Fitting a minibinder to a charged face of a winged helix-turn-helix regulator

How does a small protein get a grip on a surface that water already suits so well? The site on this target, a bacterial winged helix-turn-helix transcriptional regulator, is crowded with glutamates, lysines and arginines, with a few hydrophobic side chains among them. A binder has to cover the oily parts while compensating every charge it pulls out of the solvent. Everything said here about binding comes from computed structures and computed outcomes, not from measurement.

The target sequence was: MKVKDNCWCNKQASEEILELESFLKIIADKNRLRIVCFLDKKGETCVCDIFKNLELSQNLTSHHLKKLRDAFLLDERKEGVFVFYSINRREFKKQEDLLRKIILNKK

The starting minibinder, of 86 residues, was: GLAGLSPEERRERYHEAAREFMKEQAEYLSDSDYSAVALALKRGAKDPSGIRRLRAIADRLRREGNPVAESLAEFADRASEIMGVQ

Predicted starting complex, target first:
């Protein structure tokens, strides 16, 4: 007989754990965290300024930005040849709430 | 066309369409619907169950009278075509 955690056996709890897992996997990278922190403080910023300020290669920066964007953590805006990124605050707020609900036992 | 696209090219097309959908529709979704749609969209790039979930959400939104329902159903149809699934 396994010990059953009824809070984590139903469909809703499983989906929430999977969503939080996905978010944590995306954030669990030093350079992606640095990018998020930078954008949080600076606001919307073009790719050129991001990799220059963080002293990352352009290719590595673009790779991380694409991963964050496709996970809906960043909004992308193209203006001619320039690409700008900003924080999707709705998605981050949702993930913060989910973390509090699952781990800190808050509603 | 979609003929001859690699799996990575299909995923890129899928992600682009998903972002365009959310850019246009997220403001009309409640927080709980936004979360359900976002999770299903992220899953659909790797697993057909994500696209099936989007259709289920669209059906629910339609019963609730939310006009996002038709846009979501149209996205799910396009996503199935892009990813080559039913």
């Amino acid at each position: 007989m396994k010990v059953k955690d009824n809070c984590w056996c139903n469909k809703q709890a499983s989906e929430e754990i999977l969503e939080l897992e996905s978010f944590l996997k995306i954030i669990a990278d030093k350079n992606r965290l640095r990018i998020v922190c930078f954008l949080d403080k600076k606001g919307e910023t073009c790719v050129c300024d991001i990799f220059k300020n963080l002293e990352l290669s352009q290719n590595l920066t673009s790779h991380h930005l694409k991963k964050l964007r496709d996970a809906f953590l960043l909004d992308e805006r193209k203006e001619g040849v320039f690409v700008f990124y900003s924080i999707n605050r709705r998605e981050f707020k949702k993930q913060e709430d989910l973390l509090r609900k699952i781990i800190l036992n808050k509603k | 066309g979609l003929a001859g696209l690699s799996p990575e090219e299909r995923r890129e097309r899928y992600h682009e369409a998903a972002r365009e959908f959310m850019k246009e529709q997220a403001e009309y979704l409640s927080d709980s619907d936004y979360s359900a749609v976002a999770l299903a969209l992220k899953r659909g790039a790797k697993d057909p169950s994500g696209i099936r979930r989007l259709r289920a959400i669209a059906d629910r939104l339609r019963r609730e009278g939310n006009p996002v329902a038709e846009s979501l159903a149209e996205f799910a149809d396009r996503a199935s075509e892009i990813m080559g699934v039913q």

In the starting model, the binder's first two helices and the loop between them made most of the contacts. Its M22, L41 and K42 surrounded the target's F72, and its H15 and R19 faced the target's R69 and D70. Binder residues A26, L29, S30 and D31 held the target's R90, with the binder's Y34 alongside. Every substitution was made in the binder, on the current lead, beginning with this design.

Round one tried L41R, and predicted binding weakened sharply. The leucine, in the second helix, had rested against the target's F72, whereas the arginine variant could not be placed reliably on the target. Putting a charge where a hydrocarbon had covered an aromatic ring was probably too costly.

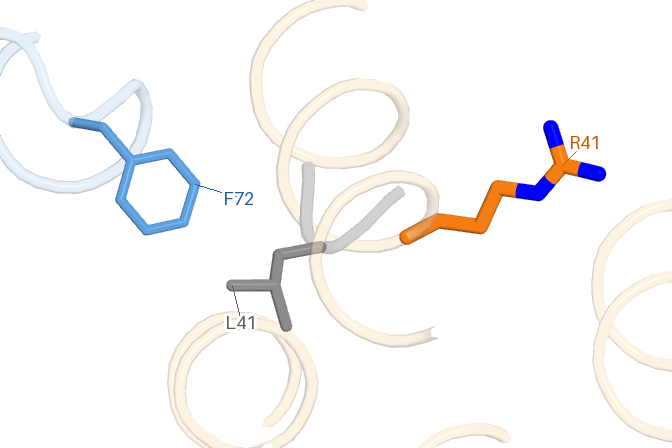
L41R beside the target's F72, with the old side chain in gray, the new one in orange and target residues in blue. Only one of the repeated predictions is pictured each time, with dashes for its possible hydrogen bonds; a bond that most other predictions lack is treated as absent in the text.

With A26M, in round two, computed binding went down. This first-helix alanine had hydrogen bonded to the target's R90 through its backbone, and the variant's docking was uncertain. Methionine has the same backbone, so that contact alone does not explain the loss, though crowding might.

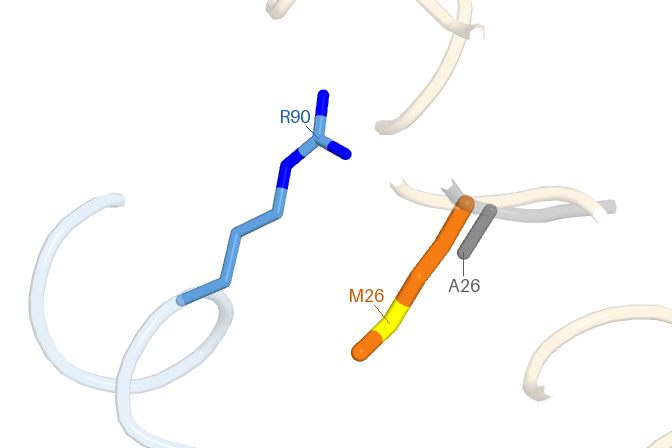
A26M with the target's R90.

Round three brought R19V, and the modelled interface deteriorated badly. The first-helix arginine had formed a salt bridge with the target's D70 and lain against its R69, despite their like charges. No dependable complex emerged with valine, which may be too short to reach this patch and is also a poor helix former.

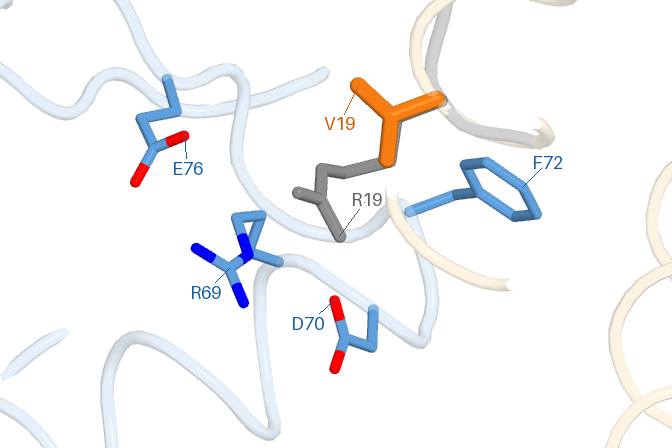
R19V laid onto the earlier design's pose, with the target's R69, D70, F72 and E76.

A38T, in round four, was predicted to boost binding greatly. The alanine, in the second helix, had only grazed the target's F72 and E91. Threonine settled against F72 and hydrogen bonded to the target's K94. With both a methyl and a hydroxyl, it seems well matched to a spot where a ring lies near a charge. This variant became the current lead.

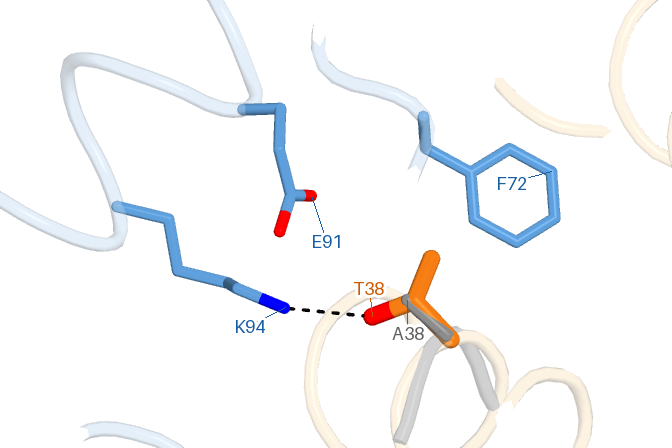
A38T among the target's F72, E91 and K94.

Round five combined A18S, T38K and A40G, and computed binding fell steeply. Binder position 18 still just brushed the target's F72, and position 40 had no lasting contact either way. The new lysine gave up the hydrogen bond to the target's K94 but formed salt bridges with its E19 and E91. Meanwhile the binder's K42 lost its own bridge to E19, and its L29 lost hold of the target's R90, although new hydrogen bonds appeared elsewhere. The lysines may have competed, or glycine may have loosened the helix; the round could not separate these effects.

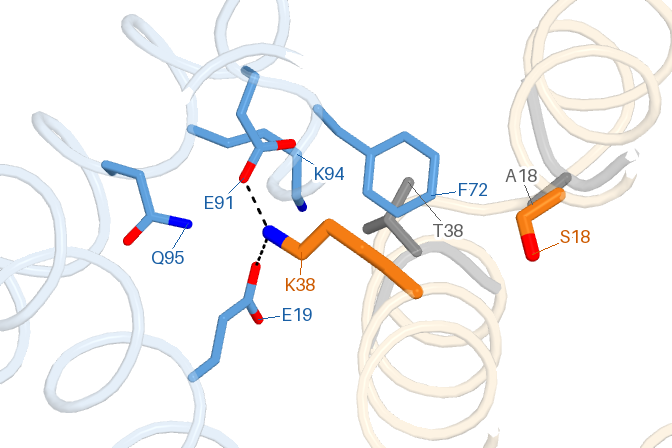
T38K and A18S with the target's E19, F72, E91, K94 and Q95.

In round six came H15N, R19W and L39S, and the modelled interface improved. Asparagine kept the histidine's contact with the target's D70 and added a hydrogen bond. Tryptophan lay against the target's R69 and E76, sacrificing the salt bridge to D70 but removing a like-charge pairing. Serine replaced leucine's nonpolar contact with the target's E19 by hydrogen bonds to E19 and K94. The binder's E16 also took over from its E12 in pairing with the target's R69. Each change makes chemical sense, but none could be credited alone. All three were carried forward with T38 in the current lead.

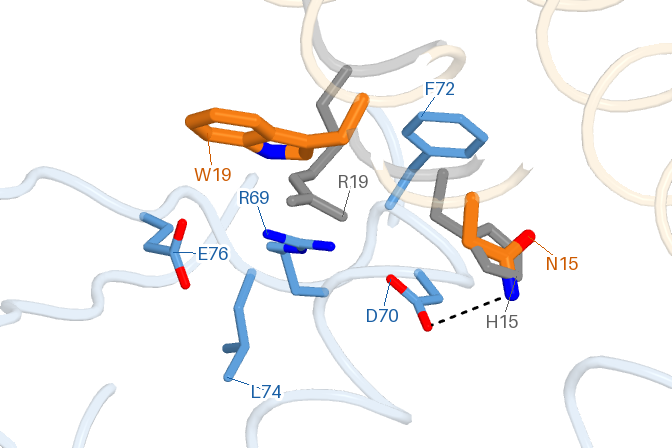
R19W and H15N with the target's R69, D70, F72, L74 and E76.

Round seven introduced N15E, A18G and M22E, all in the first helix, and they were predicted to diminish binding severely. The model no longer settled on a trustworthy arrangement. Glutamate at 15 would face the target's acidic D70, glutamate at 22 would replace the methionine covering its F72, and glycine could destabilize the helix. Any of these might have contributed.

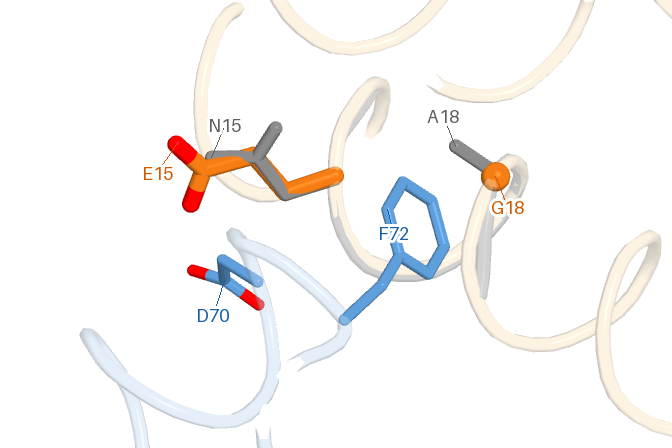
N15E and A18G laid onto the earlier design's pose, with the target's D70 and F72.

E16V followed in round eight, and computed binding went down. The first-helix glutamate had formed a salt bridge with the target's R69, albeit close to the acidic target residue E76. Valine scarcely reached the arginine, and losing that polar partnership probably outweighed any relief from repulsion.

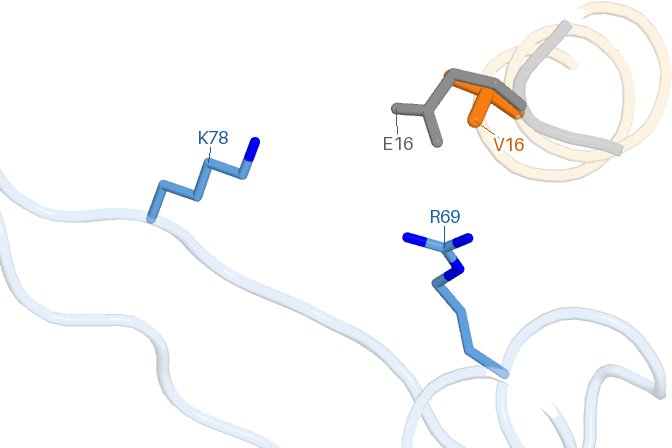
E16V with the target's R69 and K78.

For round nine, the substitutions were A18Q, S30L and K42E, and the modelled interface deteriorated drastically. No convincing placement was found. The second-helix lysine had bridged the target's E19 and E91 while lying along its A71 and F72, so reversing the charge plausibly turned attraction into repulsion. But the loop serine, whose backbone bonded to the target's R90, had also changed, as had the alanine near F72, leaving the cause open.

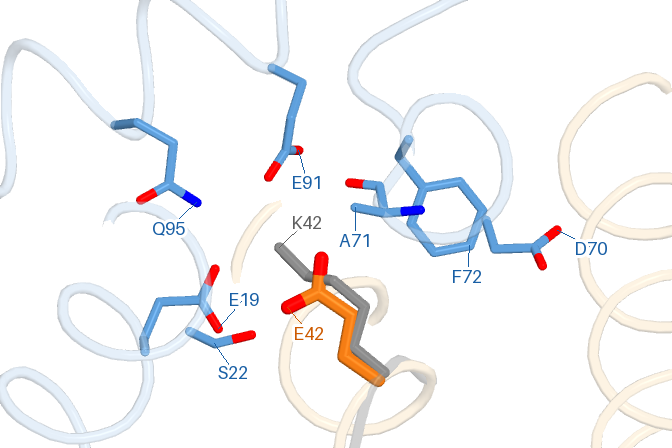
K42E laid onto the earlier design's pose, with target residues including E19, A71, F72 and E91.

Round ten tested E16Q, and predicted binding was essentially unchanged. Glutamine exchanged the salt bridge to the target's R69 for a hydrogen bond, and no longer set a negative charge near its E76. A neutral polar group of the same reach apparently sufficed. The current lead kept its glutamate.

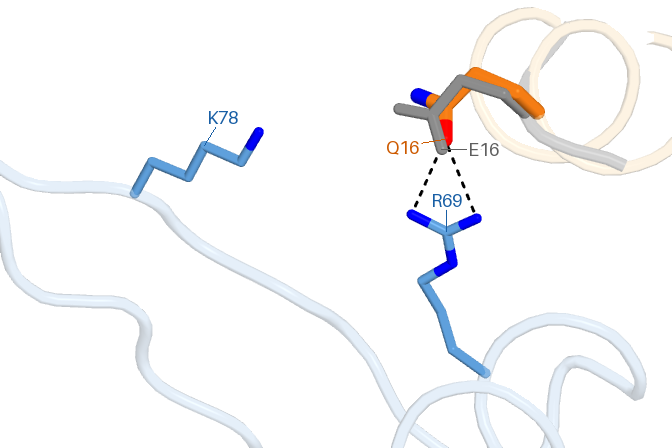
E16Q with the target's R69 and K78.

K42Q, in round eleven, was predicted to weaken binding substantially. The binder adopted a different pose, with the glutamine against the target's F82 in place of the lysine's salt bridges to the target's E19 and E91. That suggested the positive charge helped fix the binder's position.

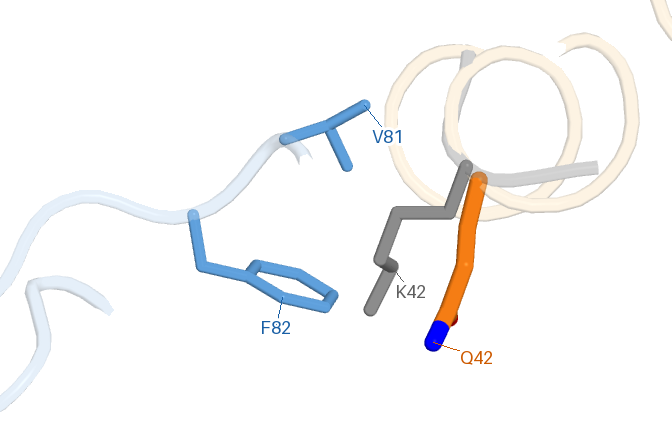
K42Q with the old binder laid onto the new pose, beside the target's V81 and F82.

In round twelve, T38W sent computed binding far down. Threonine had fitted between the target's F72 and K94, but with tryptophan the binder's location became uncertain. The large ring system probably lacked room there, and it could not stand in for the small hydroxyl.

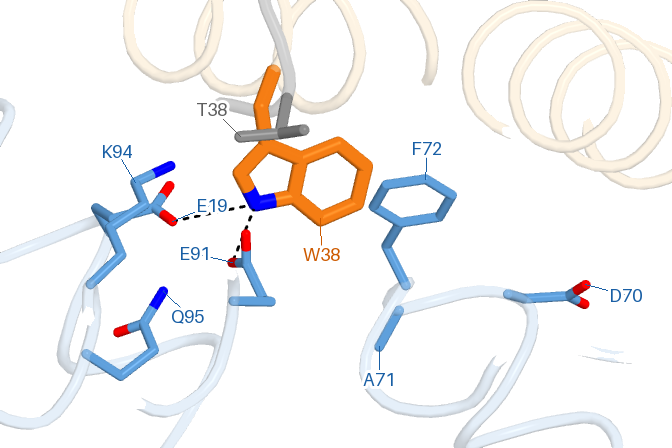
T38W with target residues including E19, F72, E91 and K94.

Round thirteen, S35N, left the modelled interface about as good as before. Both second-helix residues touched the target's K94 and hydrogen bonded to it through the backbone, which likely made the exact side chain less important. The serine stayed.

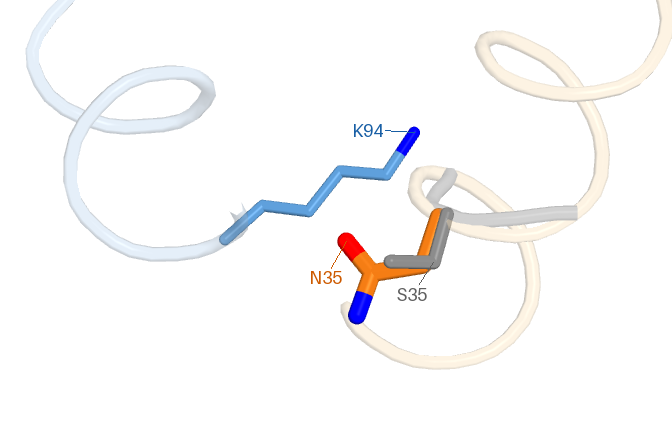
S35N beside the target's K94.

A18S, tried alone in round fourteen, made no appreciable difference to predicted binding. Like alanine, serine only skimmed the target's F72, and it was not adopted. This pointed toward T38K or A40G as the trouble in round five, although the current lead had changed since then.

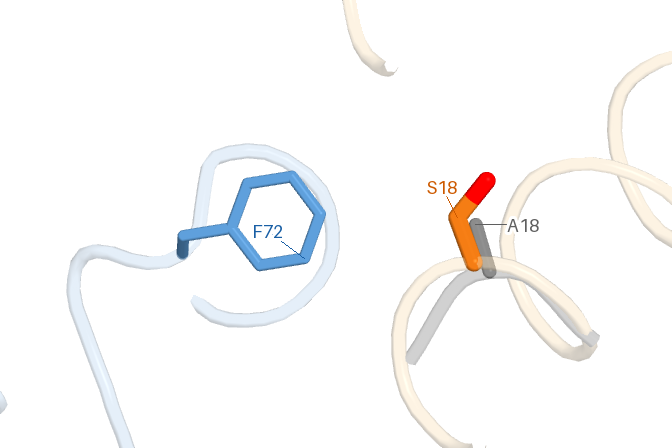
A18S beside the target's F72.

Round fifteen joined E12Y, E16S and R53I, and the modelled interface deteriorated. Tyrosine, like the glutamate before it, made only glancing contact with the target's K66. Serine lost the salt bridge to the target's R69, and isoleucine, in the third helix, lost the one to the target's E15. Either loss could have mattered.

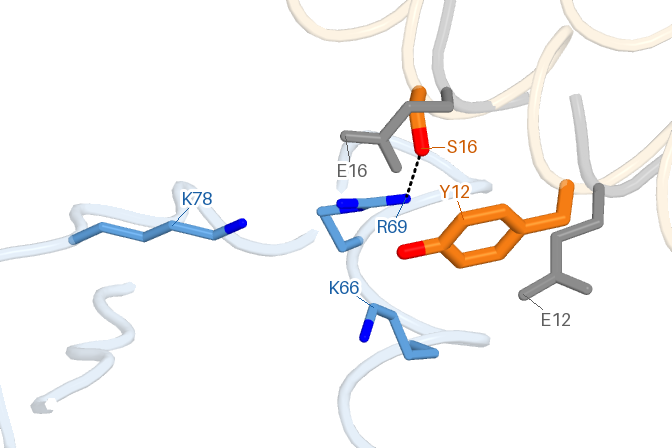
E16S and E12Y with the target's K66, R69 and K78.

E16W, in round sixteen, was predicted to diminish binding. Tryptophan lay against the target's R69 and E76, but the salt bridge was gone and no hydrogen bond replaced it. Taken with valine, serine and glutamine, this suggested that binder position 16 needed a polar bond to the arginine more than surface contact.

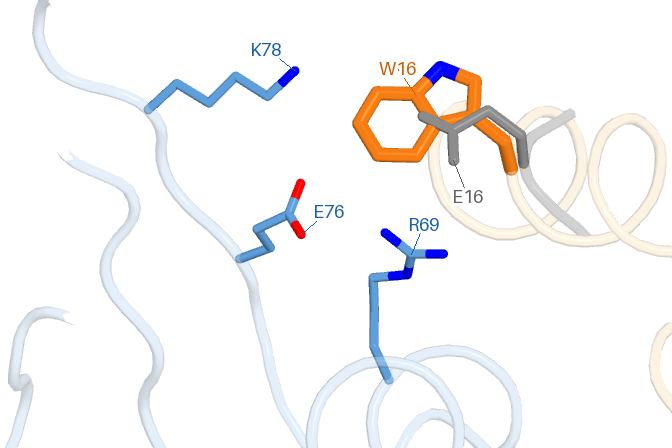
E16W with the target's R69, E76 and K78.

Round seventeen tried K42L, and computed binding dropped heavily. The complex could not be modelled with any assurance. Leucine could in principle cover the target's F72, but it offered nothing to the target's E19 and E91, again implying that the lysine's charge mattered.

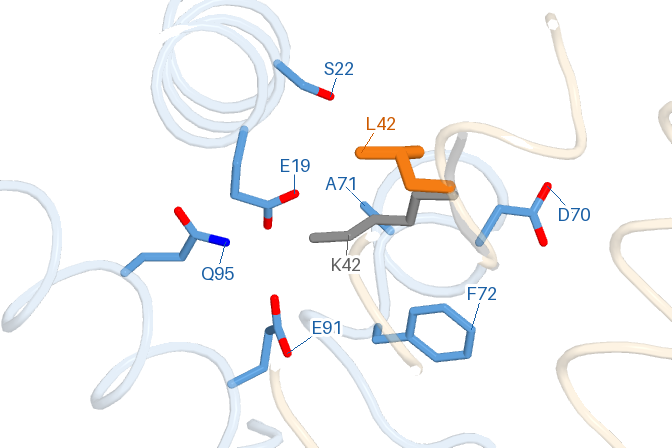
K42L laid onto the earlier design's pose, with target residues including E19, A71, F72 and E91.

The best design overall was the one from round six, carrying H15N, R19W, A38T and L39S. Its interface was modelled with confidence, and it was predicted to bind far more strongly than the start.

Its sequence was: GLAGLSPEERRERYNEAAWEFMKEQAEYLSDSDYSAVTSALKRGAKDPSGIRRLRAIADRLRREGNPVAESLAEFADRASEIMGVQ

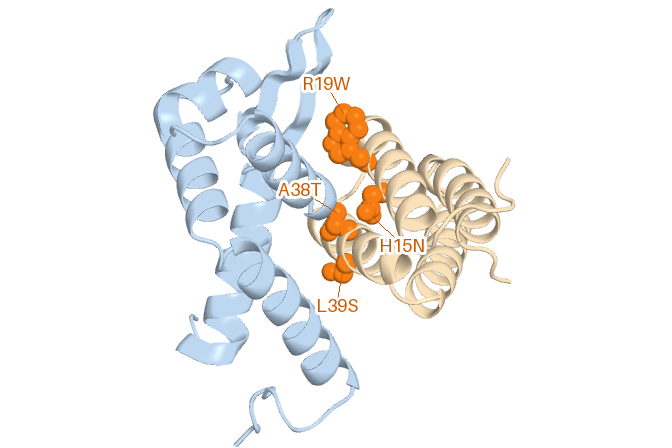
The whole final complex, with the target in pale blue, the binder in pale orange and side chains that differ from the start as orange spheres.

So what does this target want? The predictions favor hydrophobic cover for its F72, supplied by the binder's M22 and L41, together with a small threonine at 38 that also bonds to the target's K94. They favor lysine at binder position 42, whose chain lies along F72 while its charge meets the target's E19 and E91. Toward the target's R69, binder position 16 did best with glutamate or glutamine. The binder's N15, W19 and S39 were favored as a set, providing hydrogen bonds to the target's D70, E19 and K94 and a broad ring against its R69. The binder's backbone at 26, 29 and 30, with its D31 and Y34, held the target's R90 in both the starting and final models.

Binder positions 18 and 35 tolerated modest polar changes. The predictions argue against enlarging 26 to methionine or 38 to tryptophan, shortening 19 to valine, putting a charge at 41, making 16 hydrophobic and, most consistently, removing the positive charge at 42.